# Redesigning a nanobody against AnsR

The target is AnsR, an HTH-type transcriptional regulator from Bacillus subtilis.

Target sequence: MNLDRLTELRKKKNWSLQYTADLLGIAKSTYAGYESGYRRPSLEALAMLADLFDTTCDELLGREKQKQTAPQAIELATWSSLDFTISVDGQPLSEDEIIQLITFIRTKRKVQEELS

Starting nanobody, numbered sequentially rather than by an antibody scheme: QVQLQESGGGLVQAGGSLRLSCTTSGFTSGVLVYSWFRQAPGEEREFVGAINAASGRTYYADSVKGRFTISRDNAKNTFYLQMNSLKTEDTAVYYCAARVNRRYYGGYIRSRFYWGQGTQVTVSS

None of these binders has been made or tested, and all structures and outcomes are computed predictions.

## Round 1

Q: What does N52→A do in the binder's CDR2? The starting design has no reliable placement on AnsR, so N52 has no assignable contacts.

A: It scores slightly above the start and becomes the working design. The placement remains uncertain, so contacts cannot explain the gain.

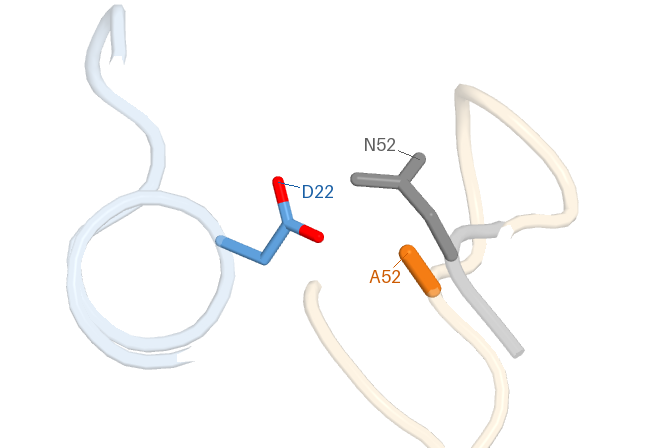
N52→A beside target D22, with the old side chain gray, the new one orange and the target blue. Here and below, any dashes link polar atoms that lie close in one sampled model; the text counts only contacts that most of the models share.

## Round 2

Q: What about I109→G, which removes a CDR3 side chain with no established partner?

A: The variant scores about level with the working design and is set aside. G109 makes no lasting contact with AnsR.

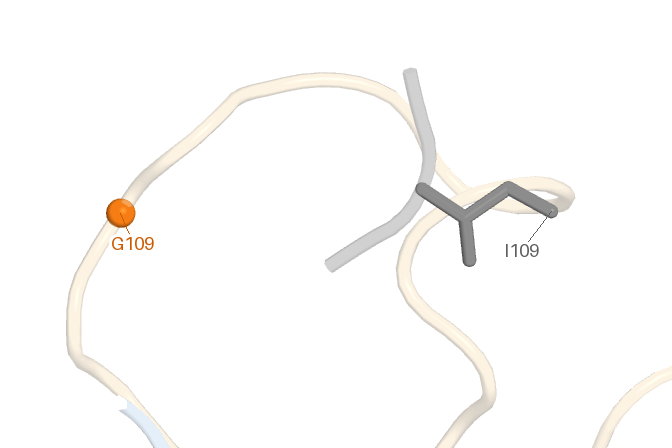
I109→G, with the old binder laid onto the new pose and no target residue close enough to draw.

## Round 3

Q: How does R103→Y fare, trading a CDR3 charge whose contacts are unknown for an aromatic ring?

A: It scores about the same, and R103 stays. Neither version settles convincingly on the target.

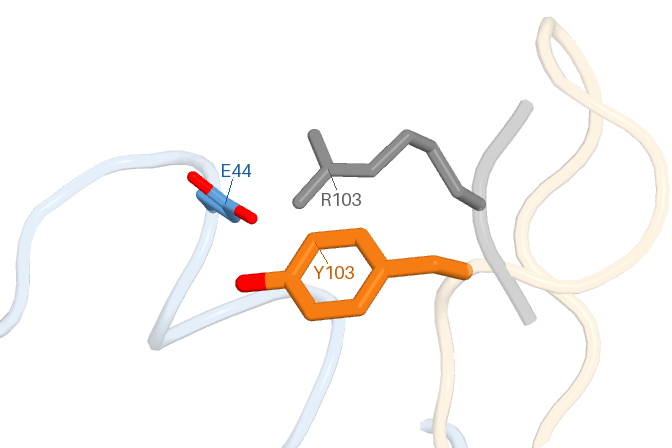
R103→Y with target E44.

## Round 4

Q: What follows from V31→T/L32→N, which makes two CDR1 residues more polar? Neither has a defined partner.

A: The pair scores below the working design and is dropped. With the binding mode unresolved, the cause is unclear.

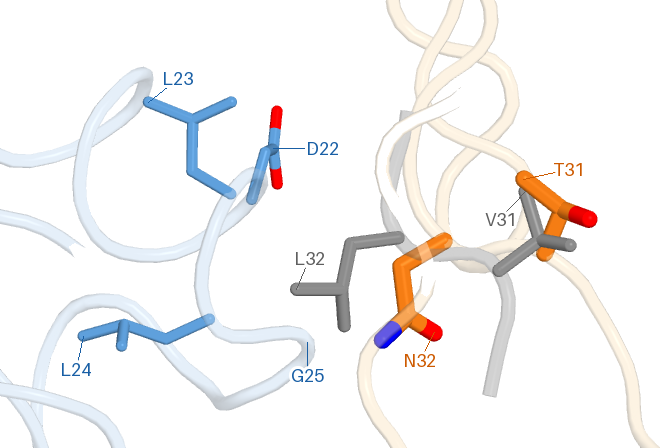
V31→T/L32→N near target D22, L23, L24 and G25, with the old binder overlaid on the new pose.

## Round 5

Q: V33→F/R57→L/R99→L adds hydrophobic character to all three CDRs, at positions with undetermined contacts. What is the effect?

A: This combination scores below the working design and is not kept. It yields no dependable complex, and no single replacement can be blamed.

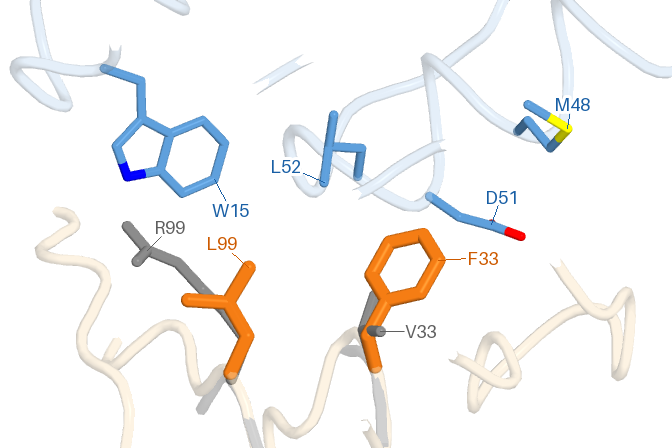
V33→F/R99→L with target W15, M48, D51 and L52, the old binder superimposed on the new pose.

## Round 6

Q: What happens with L32→S/R57→L/Y59→L in CDR1 and CDR2, where the old contacts are likewise unknown?

A: The result falls below the working design, which stays. The predicted placement is too uncertain to suggest why.

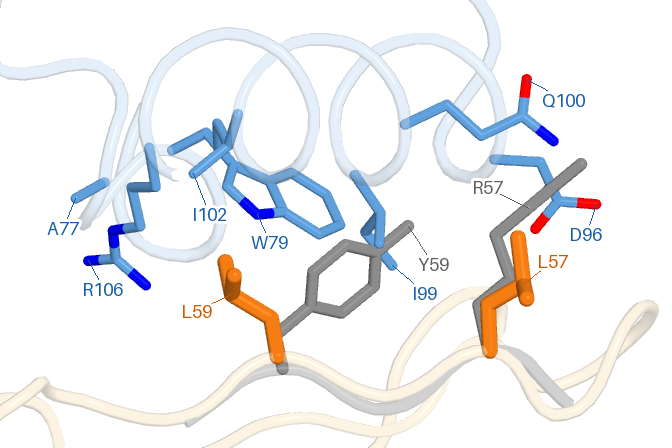
R57→L/Y59→L near target residues including W79, D96 and I99, with the old binder laid onto the new pose.

## Round 7

Q: What if Y59→S/I109→Y removes a ring from CDR2 and adds one to CDR3? Neither old residue has a known partner.

A: It scores below the working design, again without a trustworthy pose to interpret. Only N52→A carries forward.

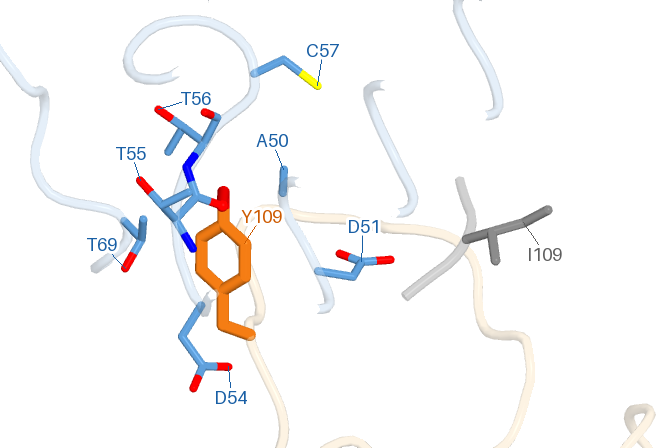
I109→Y near target residues including D51, D54 and T55, with the old binder overlaid on the new pose.

## Round 8

Q: How does L32→N/R99→Y do, changing CDR1 and CDR3 at positions whose contacts are still undefined?

A: It scores far above the working design and takes its place. The nanobody now has a defined pose. Its N32 rests against target L23 and hydrogen-bonds to that residue's backbone, while its Y99 lies against target L23 and L52.

An aromatic ring plausibly suits these two helical leucines better than a charged arginine, and asparagine's amide suits an available backbone group. The credit is shared, though L32→N brings no gain alongside V31→T in round 4, which suggests that it depends on its companion.

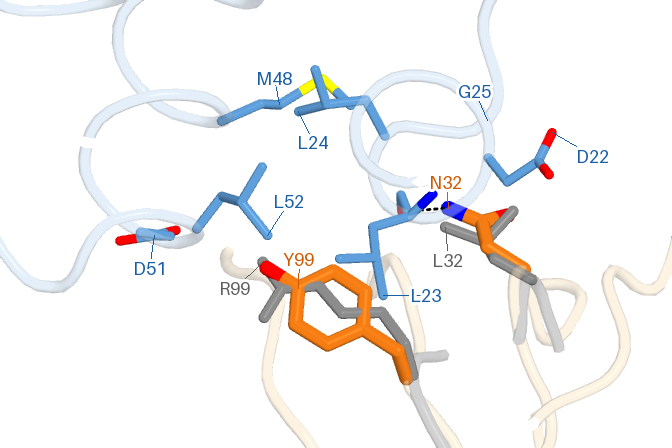
L32→N/R99→Y with target residues including L23, G25 and L52.

## Round 9

Q: What does N101→V/R102→E/R103→Y do in CDR3? Binder N101 only grazes target M48, and neither arginine has a steady partner.

A: It scores about level with the working design and is not adopted. V101 packs against target M48, and Y103 hydrogen-bonds to target E44. Binder V33, S35 and A50 pick up target Y19, but N32 loses its packing on target L23. Gains and losses may cancel.

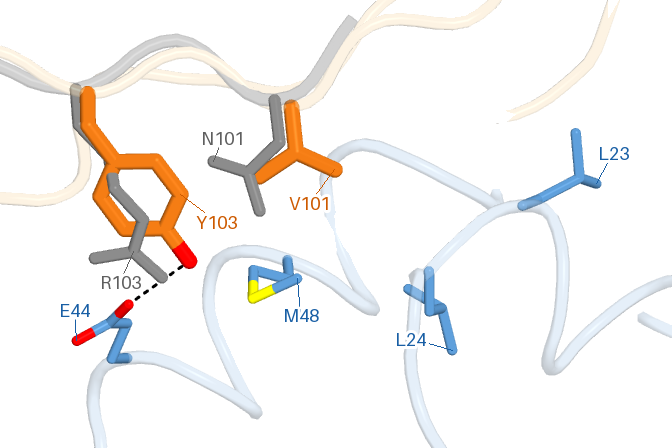
N101→V/R103→Y with target L23, L24, E44 and M48.

## Round 10

Q: Binder S111, in CDR3, hydrogen-bonds through its backbone to target D51. What comes of S111→H?

A: Histidine scores far below serine and is rejected. The complex no longer has a reliable pose. Although the bond uses the main chain, a small side chain may be needed for the loop to reach that position.

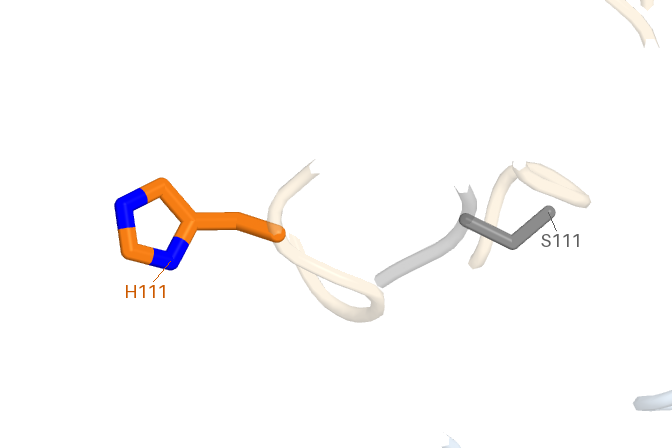
S111→H, with the old binder superimposed on the new pose and no target residue near enough to show.

## Round 11

Q: What does R57→L do on its own? This CDR2 arginine lies against target Q18.

A: It scores far below the working design, so R57 stays. L57 still touches target Q18, but the pose shifts. The binder gains contacts with target Y19 and W15, while losing N32's packing on target L23 and Y108's hydrogen bond to target D51. Arginine's length or charge may help orient the binder near the target's acidic D22.

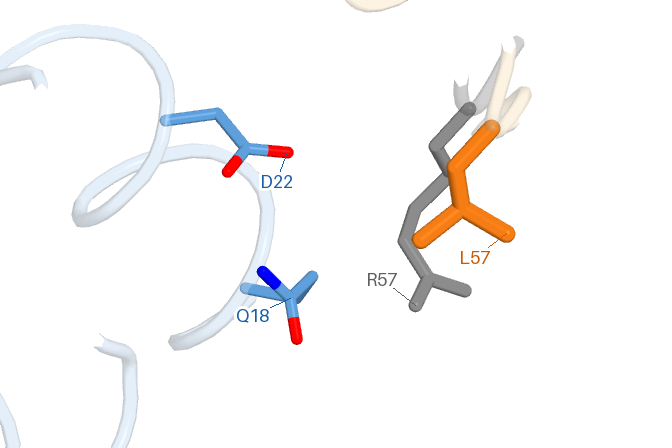
R57→L with target Q18 and D22.

## Round 12

Q: How about N32→Y/R103→Y? Binder N32 both packs against target L23 and bonds to its backbone, while R103 has no regular partner.

A: The pair lands far below the working design and is discarded. Y32 spreads over target L23, L24 and G25 but lacks the backbone bond. Y103 engages target E44 and M48, binder R102 forms salt bridges with target E95 and D96, and binder Q1 also bonds to that D96.

More contacts do not guarantee better predicted binding. Since R103→Y is about neutral alone in round 3, the bulky ring at 32 is the likelier cause.

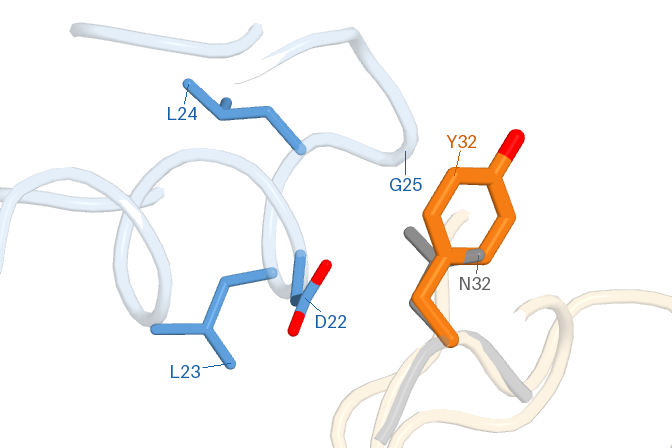
N32→Y with target D22, L23, L24 and G25, the old binder laid onto the new pose.

## Round 13

Q: Binder S55, in CDR2, just brushes target D22. What does S55→V change?

A: The two versions score about the same, and serine stays. V55 has no persistent contact, suggesting a peripheral position. Elsewhere, binder N101 gains a hydrogen bond to the backbone of target L24, and Y108 loses its bond to target D51.

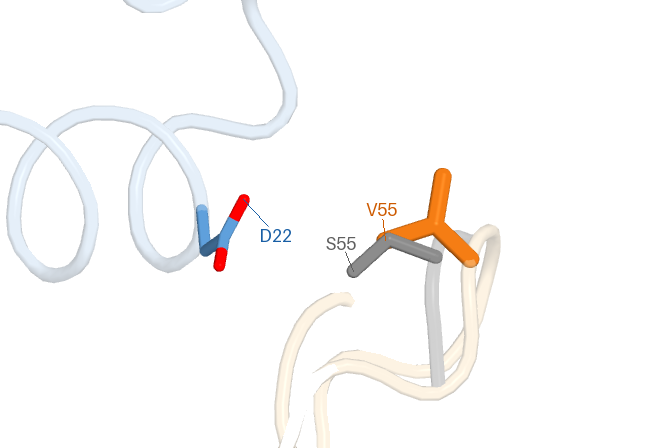
S55→V with target D22.

## Round 14

Q: What results from Y99→R/R103→E/Y108→R in CDR3? Y99 covers target L23 and L52, R103 has no stable contact, and Y108 hydrogen-bonds to target D51.

A: It scores far below the working design and is dropped. The pose moves and new contacts appear elsewhere. R99 still reaches both leucines, but R108 only skims target T55 and D83, with no salt bridge to target D51. Losing the tyrosines probably matters, though these replacements are not separated.

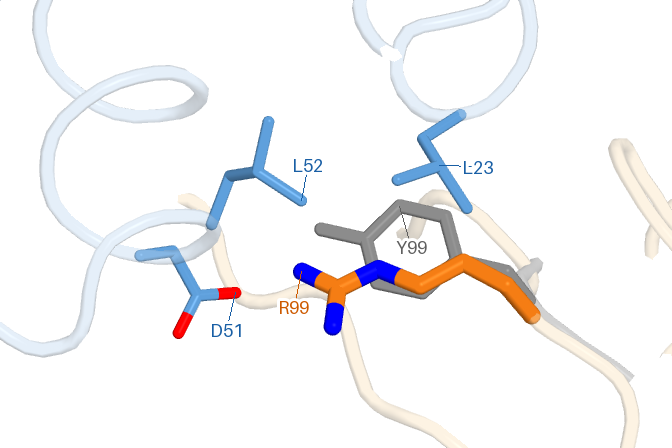
Y99→R with target L23, D51 and L52.

## Round 15

Q: How does A53→V/R103→Y/F113→W fare? A53 in CDR2 and R103 in CDR3 lack steady contacts, while F113, also in CDR3, lightly touches target Y19 and L23.

A: The trio scores above the working design and replaces it. W113 packs against target L23, Y103 hydrogen-bonds to target E44, and binder N101 gains a bond to the backbone of target L24. V53 finds no consistent partner.

The larger indole may cover the leucine more fully than phenylalanine does. R103→Y brings no gain in its earlier settings, but its share here cannot be isolated.

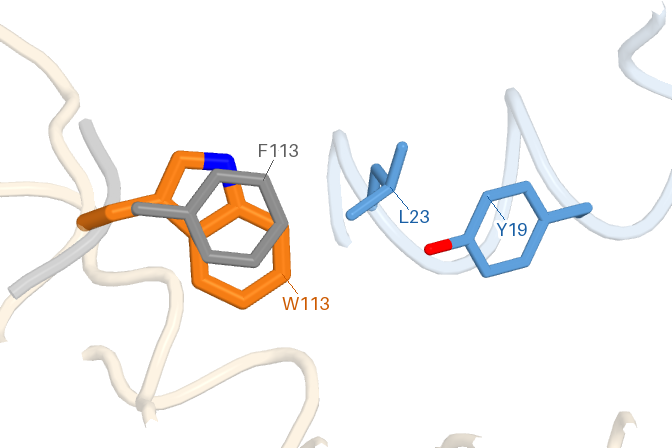
F113→W with target Y19 and L23.

## Round 16

Q: What happens when Y99→V shortens the CDR3 side chain spanning target L23 and L52?

A: Valine scores far below tyrosine, which is retained. V99 touches target L23 but misses L52. Binder N32, Y59 and Y108 also lose packing, despite gains by V33, S35 and I109. Hydrophobicity alone seems insufficient: the position appears to need a broad ring that bridges both leucines.

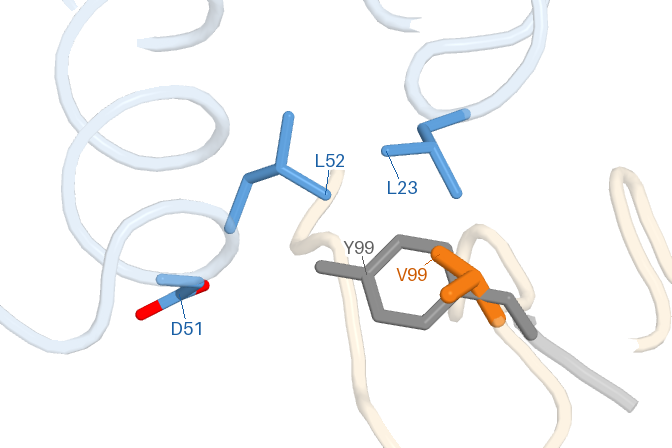
Y99→V with target L23, D51 and L52.

## Round 17

Q: What does N101→V do now that this CDR3 asparagine bonds to the backbone of target L24?

A: It scores below the working design and is not kept. V101 exchanges the bond for packing against target M48. Binder Y103 and I109 gain packing, while Y59 and Y108 lose some. Valine's side chain cannot hydrogen-bond, which may explain why it costs something here but is tolerated within round 9, where N101 has no such bond to lose.

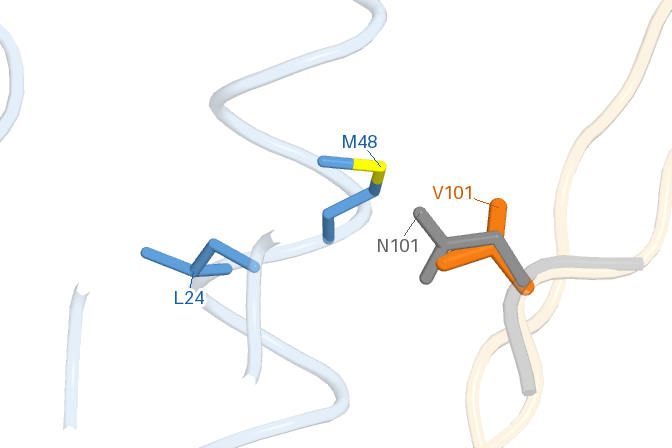
N101→V with target L24 and M48.

## Round 18

Q: What is the effect of R57→N/Y99→N/S111→H? Binder R57 touches target Q18, Y99 covers target L23 and L52, and the backbone of S111 bonds to target D51.

A: The variant scores far below the working design and is rejected. It has no credible placement on AnsR. S111→H has a similar effect alone in round 10 and may be enough, though the short asparagines could add to the loss.

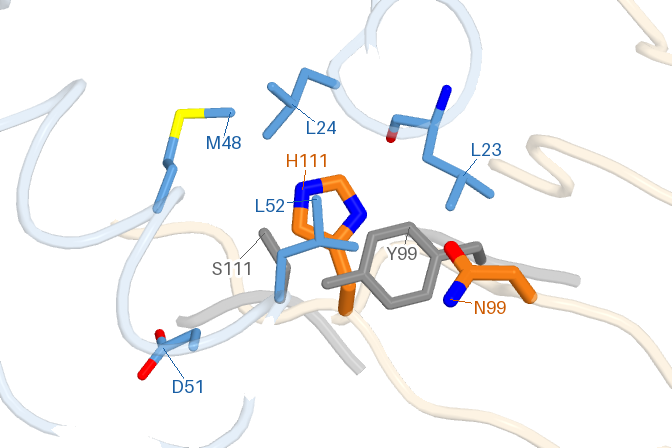
Y99→N/S111→H with target L23, L24, M48, D51 and L52.

## What AnsR wants from a binder

The best design comes from round 15. It carries L32→N/N52→A/A53→V/R99→Y/R103→Y/F113→W, scores far above the start and has a confidently predicted interface.

Final sequence: QVQLQESGGGLVQAGGSLRLSCTTSGFTSGVNVYSWFRQAPGEEREFVGAIAVASGRTYYADSVKGRFTISRDNAKNTFYLQMNSLKTEDTAVYYCAAYVNRYYYGGYIRSRWYWGQGTQVTVSS

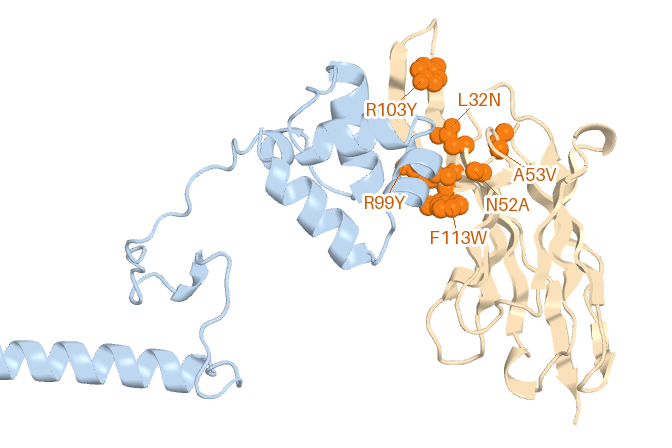
The final complex, with AnsR pale blue, the nanobody pale orange and side chains that differ from the start as orange spheres.

The predictions favor aromatic cover for the target's leucines. Binder Y99 bridges target L23 and L52, while W113 and V33 add packing on that same L23. Beside them, the small amides of binder N32 and N101 bond to the backbone of target L23 and L24.

On one flank, the models favor a long, charged binder R57 against target Q18. Binder F47 and Y59 meet target Y19, Y59 also bonds to target D22, and the small A52 fits against that aspartate. On the other flank, tyrosines suit the target's mix of acidic and nonpolar residues: binder Y103 bonds to target E44, and Y108 lies along target E44, A47 and M48 while bonding to D51. Binder S111 adds a backbone bond to target D51.

The predictions argue against valine at binder positions 99 or 101, leucine at 57 and histidine at 111. Less directly, they discourage a bulky ring at 32 and arginine at 108. Extra contacts elsewhere are not expected to make up for disturbing these central ones.